Substitutions in an antibody Fv against a restriction system protein

The target is a restriction system protein from Alphaproteobacteria.

Target sequence: MAIRDVQTLMLPVLREAAADEVRIGDVVERLTNNFHLTSEERSHLLPSGRQTTFANRVHWAKSYLGKAGIVELTRRAHFRITARGREVLAQPPDRIDIKYLTRFPEF

Starting heavy (HC) and light (LC) variable domains, each numbered sequentially: VH: QVQLLESGGGLVQPGGSLRLSCAASGFTVESYSMSWVRQAPGKGLEWVSGIYSEFGSTYYADSVKGRFTISRDNSKNTLYLQMNSLRAEDTAVYYCARDDEEFPLLPLLEYWGQGTLVTVSS VL: QSVLTQPPSASGTPGQRVTISCSGSSSDDLGVLVSWYQQLPGTAPKLLIYKDNKRPSGVPDRFSGSKSGTSASLAISGLQSEDEADYYCSAFDFNKYTLVFGGGTKLTVL

Structure prediction before any mutation:
């Protein structure tokens, strides 16, 4: 089972989008490797059987960042950092969590 | 106007099965996260299951995991709860509720049906 | 599952201000965004407050929500007899990805 929750994944997801447009699937793969998930954690599925738990949490992390205006959708399954996102990375909190996101009016 | 109408409740013996339906109008079930919430007689609200629109992911309370299955049929604009291996503690009024389109991980059950009673008794 | 704790009952007289508390077992899981629901006798619940302190259209401004640390509060000012109901707080459990309700508070208007 993946041990990272959505609130610990938002900053890592933002960092993956900092240099260029990214595809969400590639972000899932890179973070899976970066966090050294075990084979059991990598393969753990949601009850629906359609998505791994870790992939689901990365998708939700991206969705919250998008709602807060920190990333933006560019094309199908692709997103990039915004100017607001760059401001966040210039002075990053220890983690981006739901409490931190409430500072932004769009959230 | 948004409306939710639950049906399929009734009396069932322990170990039995029942399928609840929630017919929706005024919106499409595919576009919104939706939940089943139950309330045992004289007791509080208990969230049972949800289907989250962004990914179609389903989640269950520990008390029903492995026994209940939430699903939807977009062509009929209807949410379902398949309940198997029913127990006496599953006796409750079951409400269907609609969550928000754009805010998938936070509670906003703005619209509720009137509920359907499930009684599990010998 | 996480637990949201509410007092089982509260009371007040017409015109008074009453508060109902809701506390979680962990500040990171349950203290961030809280919703409140009103349930009049014999009816389905109704959303009263969301995102800690926001009111849906049609909810009077005498209902207000607030949060401090792991505790959230619903305040009802100018208490009226029709406010006699059960009140539930709710929050999302980010560890289990489940919605959690508090045990409920029965408000009596004396």
């Amino acid at each position: 089972m993946a041990i990272r929750d959505v609130q610990t994944l938002m900053l890592p997801v933002l960092r993956e989008a900092a240099a260029d447009e990214v595809r969400i699937g590639d972000v899932v793969e890179r973070l899976t490797n970066n966090f050294h998930l075990t084979s059991e954690e990598r393969s753990h599925l949601l009850p629906s059987g359609r998505q791994t738990t870790f992939a689901n949490r990365v998708h939700w992390a991206k969705s919250y960042l998008g709602k807060a205006g920190i990333v933006e959708l560019t094309r199908r399954a692709h997103f990039r950092i915004t100017a607001r996102g760059r401001e966040v990375l210039a002075q990053p909190p220890d983690r981006i969590d739901i409490k931190y996101l409430t500072r932004f009016p769009e959230f | 106007q948004v409306q939710l109408l639950e049906s399929g409740g009734g009396l069932v013996q322990p170990g039995g099965s029942l399928r609840l339906s929630c017919a929706a109008s005024g919106f499409t079930v595919e576009s919104y996260s939706m939940s089943w919430v139950r309330q045992a007689p004289g007791k509080g609200l208990e969230w049972v299951s949800g289907i989250y629109s962004e990914f179609g992911s389903t989640y269950y309370a520990d008390s029903v995991k492995g026994r209940f299955t939430i699903s939807r049929d977009n062509s009929k604009n209807t949410l379902y709860l398949q309940m198997n291996s029913l127990r006496a503690e599953d006796t409750a009024v079951y409400y269907c509720a609609r969550d928000d389109e754009e805010f998938p991980l936070l509670p906003l059950l703005e619209y509720w049906g009137q509920g359907t009673l499930v009684t599990v008794s010998s | 599952q996480s637990v949201l704790t509410q007092p089982p009952s509260a009371s007040g007289t017409p015109g008074q201000r009453v508060t109902i508390s809701c506390s979680g077992s962990s500040s990171d899981d349950l203290g961030v965004l809280v919703s409140w629901y009103q349930q009049l006798p014999g009816t389905a619940p109704k959303l009263l407050i969301y995102k800690d302190n926001k009111r849906p259209s049609g909810v009077p401004d005498r209902f207000s929500g607030s949060k401090s640390g792991t505790s959230a509060s619903l305040a009802i000012s100018g208490l009226q007899s029709e406010d006699e109901a059960d009140y539930y707080c709710s929050a999302f459990d980010f560890n289990k990805y489940t919605l959690v309700f508090g045990g409920g508070t029965k408000l009596t208007v004396l």

Nothing here was measured: all structures and outcomes are computed predictions.

Q: If HC p.Phe55Met/LC p.Phe92Tyr were the only difference from the starting design, would predicted binding remain the same?

A: No, it would decrease. HC Phe55, in CDR-H2, lies against target His59 and Trp60, and LC Phe92, in CDR-L3, also meets Trp60. One loses its ring and the other gains a hydroxyl. The variant cannot be placed reliably, and either substitution could be responsible.

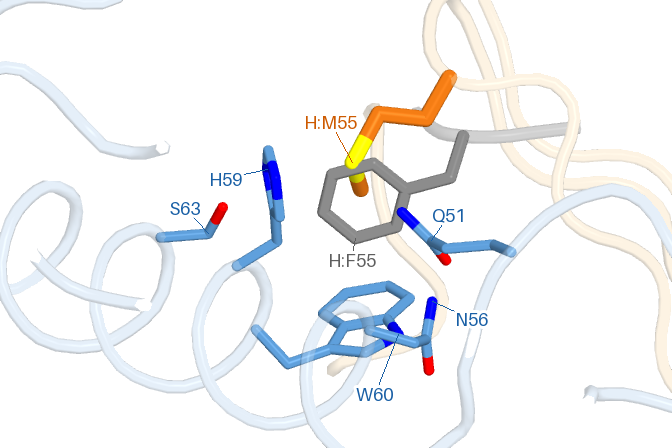
HC p.Phe55Met near target His59 and Trp60, with the old side chain gray, the new one orange and target residues blue. Throughout, dashed lines are the polar contacts of just the one model drawn; the text counts only contacts that most of the models share.

Q: Does HC p.Phe55Leu alone improve complementarity with the target?

A: No, predicted binding worsens, and no dependable pose emerges. Leucine is still hydrophobic, so target His59 and Trp60 probably favor the broad, flat face of an aromatic ring.

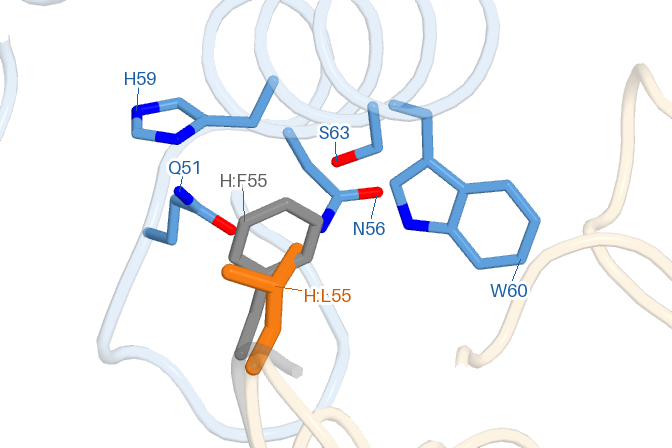
HC p.Phe55Leu beside target Asn56, His59 and Trp60.

Q: Would the Fv bind better or worse after HC p.Ser57Lys/LC p.Phe94Leu?

A: Worse, by prediction. HC Ser57, in CDR-H2, grazes target Gln51 and Asn56, while LC Phe94, in CDR-L3, rests against target Tyr64 and Ile98. A long, charged side chain arrives and a ring departs, but their effects cannot be separated and the new contacts are uncertain.

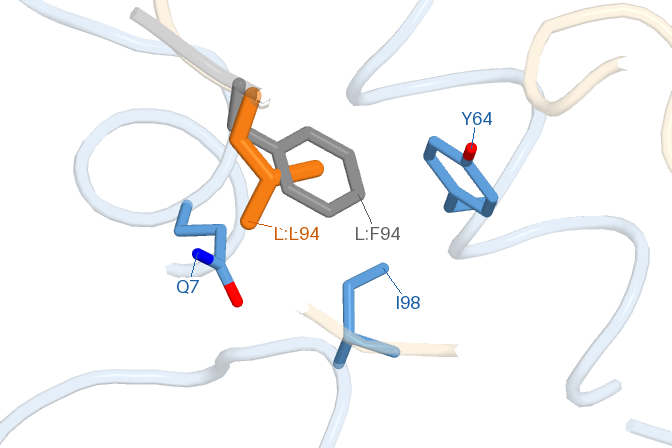
LC p.Phe94Leu, overlaid on the earlier pose, with target Gln7, Tyr64 and Ile98.

Q: With HC p.Leu105Tyr/LC p.Val32Thr, would modelled binding stay the same?

A: No, it would fall. HC Leu105, in CDR-H3, touches target Tyr64, and LC Val32, in CDR-L1, touches target Ile98. Adding hydroxyls to these nonpolar contacts may be costly, though the variant's placement is too doubtful to tell.

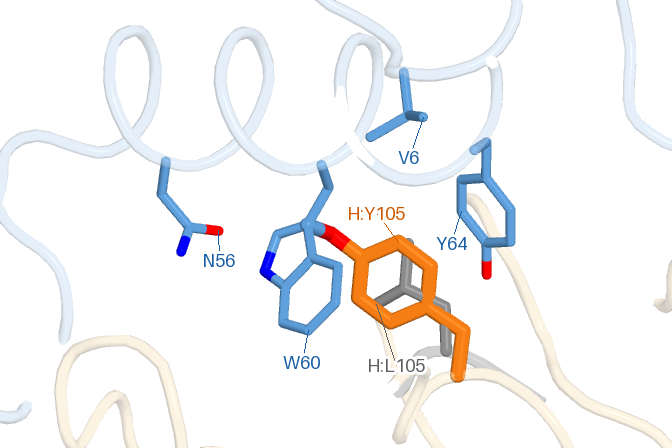
HC p.Leu105Tyr near target Trp60 and Tyr64.

Q: Does HC p.Thr58Ile/LC p.Tyr97His make for a better fit?

A: Yes, predicted binding improves, and this becomes the working design. LC Tyr97, in CDR-L3, contacts target Val6, Arg57 and Trp60; the smaller histidine keeps Trp60 and hydrogen bonds to target Tyr64. HC position 58, in CDR-H2, merely shifts from brushing target Ser48 to brushing Arg50.

Elsewhere, HC Glu54 gains contact with target Trp60 and HC Leu105 with target Ser63, while LC Phe92 leaves Trp60. The new hydrogen bond is a plausible cause, but neither substitution is tested alone.

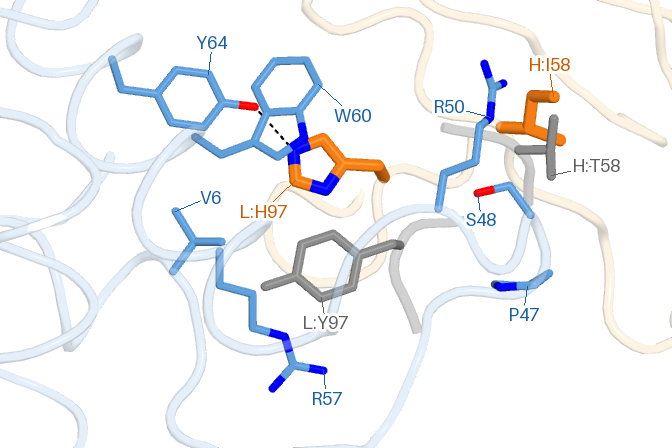
LC p.Tyr97His/HC p.Thr58Ile with target Ser48, Arg50, Trp60 and Tyr64.

Q: Is binding expected to be better or worse after HC p.Phe55Leu/LC p.Phe94Tyr?

A: Worse, apparently, with no trustworthy pose. The ring against target His59 and Trp60 goes, and the ring against target Tyr64 and Ile98 acquires a hydroxyl. Since HC Leu55 was already unfavorable alone, this says little about LC Tyr94.

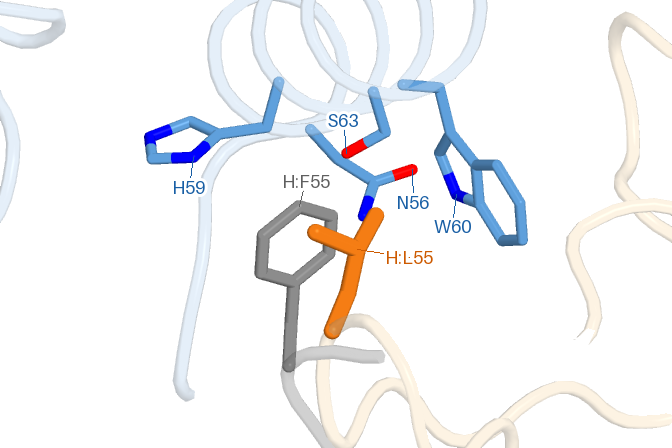
HC p.Phe55Leu among target Asn56, His59, Trp60 and Ser63.

Q: If only HC p.Leu105Phe/LC p.Phe94Leu were added, would predicted binding hold steady?

A: No, it would decrease. HC Leu105 now meets target Trp60, Ser63, Tyr64 and Lys67; phenylalanine loses Trp60 but forms a backbone hydrogen bond with Tyr64. LC Leu94 retains target Tyr64 and Ile98 and adds Gln7. LC Leu33 also picks up target Ile98, and LC Asn95 target Arg57. These contacts do not readily explain the decline.

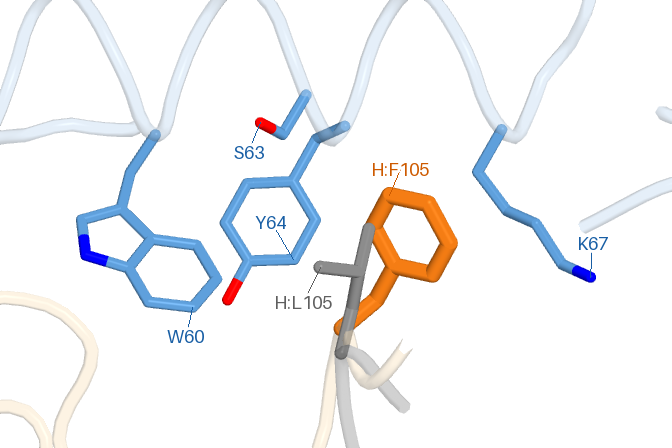
HC p.Leu105Phe beside target Trp60, Ser63, Tyr64 and Lys67.

Q: Does HC p.Glu54Asn improve complementarity?

A: No, predicted binding is about unchanged, and the glutamate stays. In CDR-H2, it lies along target Trp60 and Ser63 and hydrogen bonds to the latter. The shorter, neutral asparagine hardly reaches either, suggesting that this bond and charge contribute little.

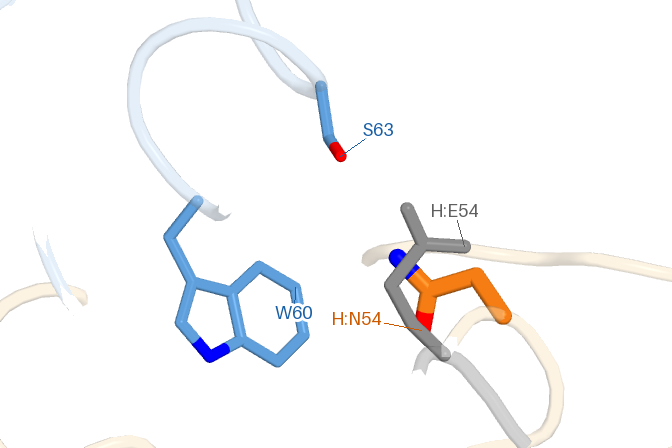
HC p.Glu54Asn with target Trp60 and Ser63.

Q: Would the Fv bind better or worse after LC p.Phe92Leu?

A: Neither; predicted binding is similar. Having left target Trp60, LC Phe92 only skims target Tyr64, and leucine does likewise. A ring seems optional at such a marginal contact, though the working design retains it.

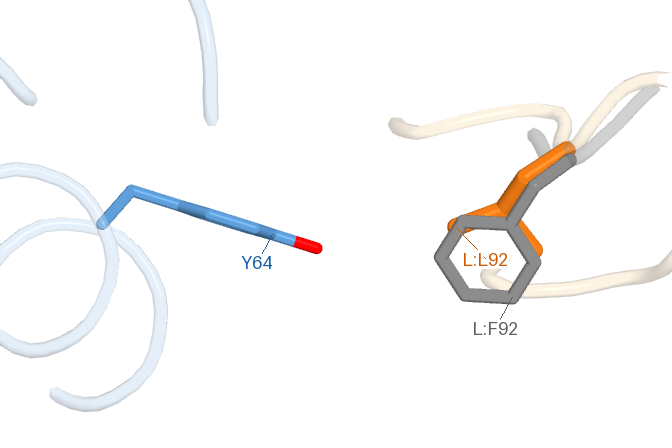
LC p.Phe92Leu near target Tyr64.

Q: If HC p.Leu105Lys were the only difference, would computed binding remain the same?

A: Yes, roughly, and it is not carried forward. Lysine keeps the leucine's contact with target Tyr64 but gives up Trp60, Ser63 and Lys67. Its flexible hydrocarbon stem may stand in for leucine against the tyrosine ring.

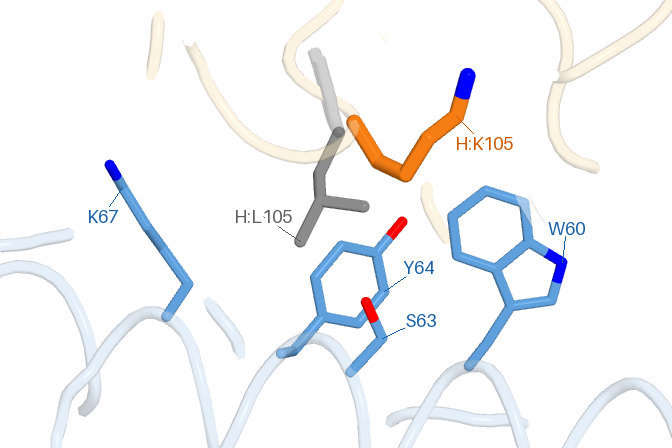
HC p.Leu105Lys amid target Trp60, Ser63, Tyr64 and Lys67.

Q: Does LC p.Asn95Phe/p.His97Tyr suit the interface better?

A: No, predicted binding worsens sharply, leaving no credible pose. LC Asn95, in CDR-L3, hydrogen bonds to target Asp5 and the backbone of Val6, which a phenylalanine side chain cannot do. Restoring LC Tyr97 also removes the histidine that bonds to target Tyr64. Both losses may matter.

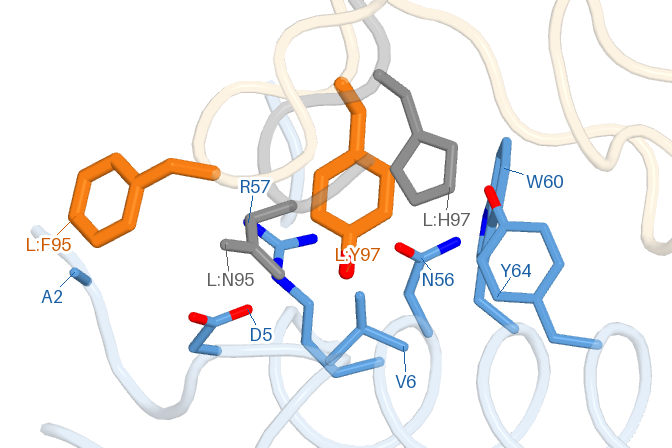
LC p.Asn95Phe/p.His97Tyr with target Asp5, Val6, Trp60 and Tyr64.

Q: Is modelled binding better or worse after LC p.Lys51Leu/p.Asn95Tyr?

A: Far worse, and the Fv's position becomes uncertain. LC Lys51, in CDR-L2, donates a hydrogen bond to the backbone of target Phe107; leucine has no side-chain donor. Tyrosine may also be too bulky to replace LC Asn95 beside target Asp5 and Val6, but the blame cannot be divided.

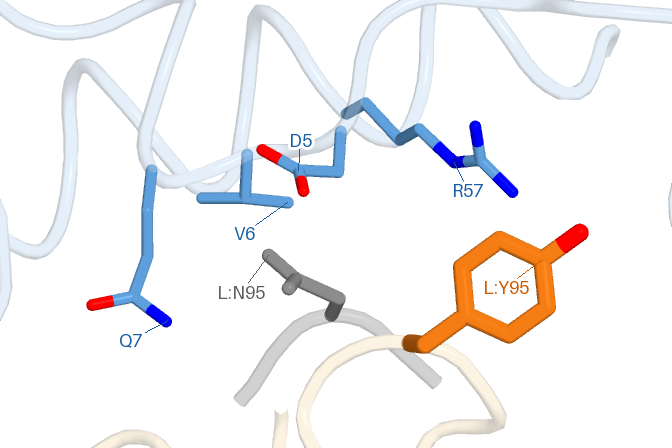
LC p.Asn95Tyr, superimposed on the earlier pose, with target Asp5, Val6 and Gln7.

Q: With HC p.Tyr52Pro/p.Glu54Gln, would predicted binding stay the same?

A: No, it would drop steeply, with no settled pose. Both original CDR-H2 residues touch target Trp60, and the glutamate bonds to target Ser63. As asparagine was tolerated at HC position 54, proline is the likelier culprit: it removes an aromatic ring and constrains the backbone.

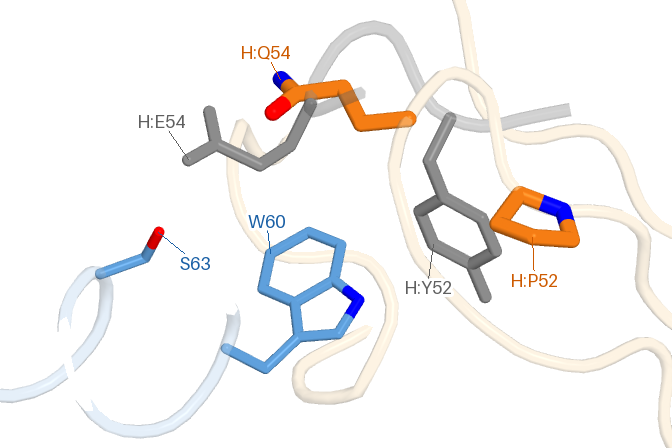
HC p.Tyr52Pro/p.Glu54Gln near target Trp60 and Ser63.

Q: Does HC p.Ser57Lys by itself improve the fit?

A: No, predicted binding is much poorer, and the complex cannot be modelled convincingly. In the working design, HC Ser57 hydrogen bonds to target Asn56. Lysine is probably too long for that short-range contact, which could also account for its earlier pairing's result.

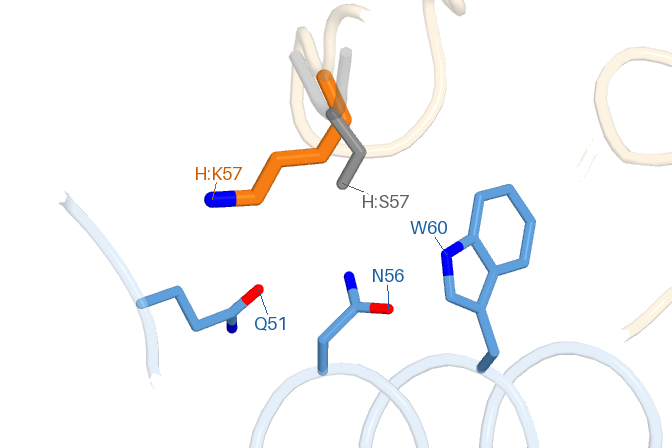
HC p.Ser57Lys beside target Gln51, Asn56 and Trp60.

Q: Would the Fv bind better or worse after HC p.Tyr59Pro/LC p.Val32Leu?

A: Much worse, by prediction, with the new contacts unresolved. HC Tyr59, in CDR-H2, hydrogen bonds to target Asn56 and Trp60, and LC Val32 now leans on target Lys99. Proline sacrifices the tyrosine's reach and hydroxyl, which looks more disruptive than enlarging valine, although neither is isolated.

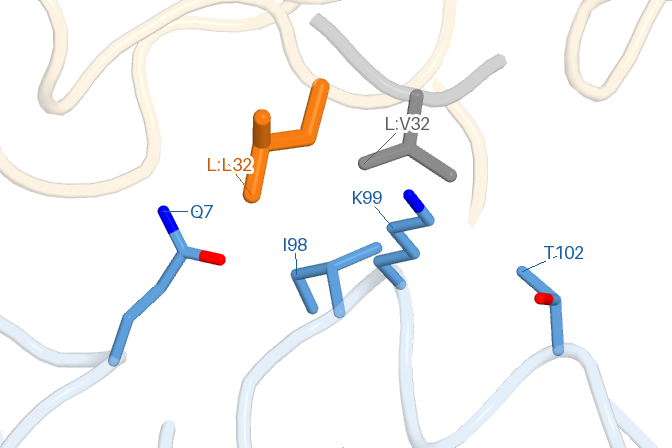
LC p.Val32Leu near target Ile98, Lys99 and Thr102.

Q: If HC p.Tyr52Phe were the only difference, would predicted binding remain the same?

A: No, it would increase, so it joins the working design. The ring stays against target Trp60 and sheds a hydroxyl that showed no hydrogen bond to the target, perhaps easing its burial. HC Phe103, in CDR-H3, gains contact with target Phe107, and HC Leu105 forms a backbone hydrogen bond with target Tyr64.

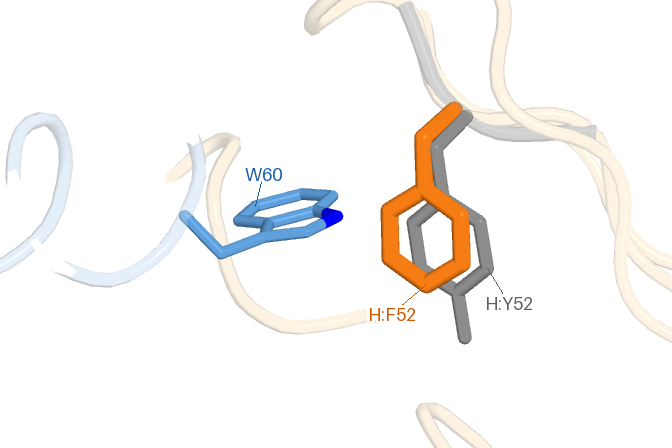
HC p.Tyr52Phe next to target Trp60.

Q: Does LC p.Asn95Asp/p.Thr98Val improve complementarity?

A: Yes, predicted binding improves, and both are kept. LC Asn95 currently touches target Asp5 and bonds to the backbone of Gln7. Aspartate preserves these interactions and adds hydrogen bonds to the Val6 backbone and Gln7 side chain, which may outweigh its repulsion from Asp5. LC position 98, in CDR-L3, has no consistent target contact before or after, though an indirect effect remains possible. HC Leu105 loses its backbone bond.

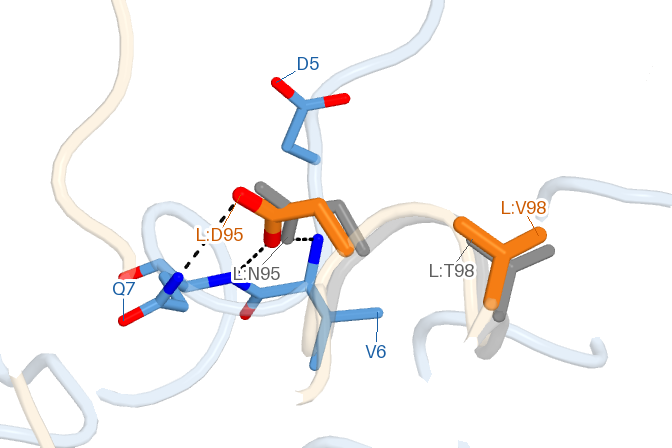
LC p.Asn95Asp/p.Thr98Val with target Asp5, Val6 and Gln7.

The best design overall carries HC p.Tyr52Phe/p.Thr58Ile and LC p.Asn95Asp/p.Tyr97His/p.Thr98Val. It is predicted to bind far better than the start, with moderate confidence in its interface.

Final sequences: VH: QVQLLESGGGLVQPGGSLRLSCAASGFTVESYSMSWVRQAPGKGLEWVSGIFSEFGSIYYADSVKGRFTISRDNSKNTLYLQMNSLRAEDTAVYYCARDDEEFPLLPLLEYWGQGTLVTVSS VL: QSVLTQPPSASGTPGQRVTISCSGSSSDDLGVLVSWYQQLPGTAPKLLIYKDNKRPSGVPDRFSGSKSGTSASLAISGLQSEDEADYYCSAFDFDKHVLVFGGGTKLTVL

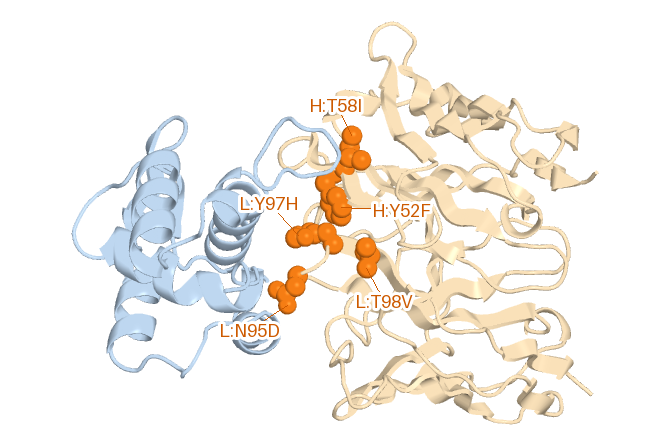
The final complex, with the target pale blue, the Fv pale orange and side chains differing from the start as orange spheres.

The predictions favor an interface centered on the helical surface bearing target Trp60 and Tyr64. They prefer phenylalanines at HC positions 52 and 55 against Trp60, with HC Ser57 and Tyr59 hydrogen bonding to target Asn56. Around Tyr64, the best design uses aromatic LC Phe94, hydrogen-bonding LC His97 and aliphatic HC Leu105. A small hydrogen-bond acceptor at LC position 95 appears to suit the backbone of target Val6 and Gln7.

Once LC His97 and HC Ile58 are in place, HC positions 54 and 105 and LC position 92 allow some variation. The clearest things to avoid are leucine at HC position 55 and lysine at HC position 57. On evidence from paired substitutions only, the predictions also discourage proline at HC positions 52 and 59 and large rings at LC position 95.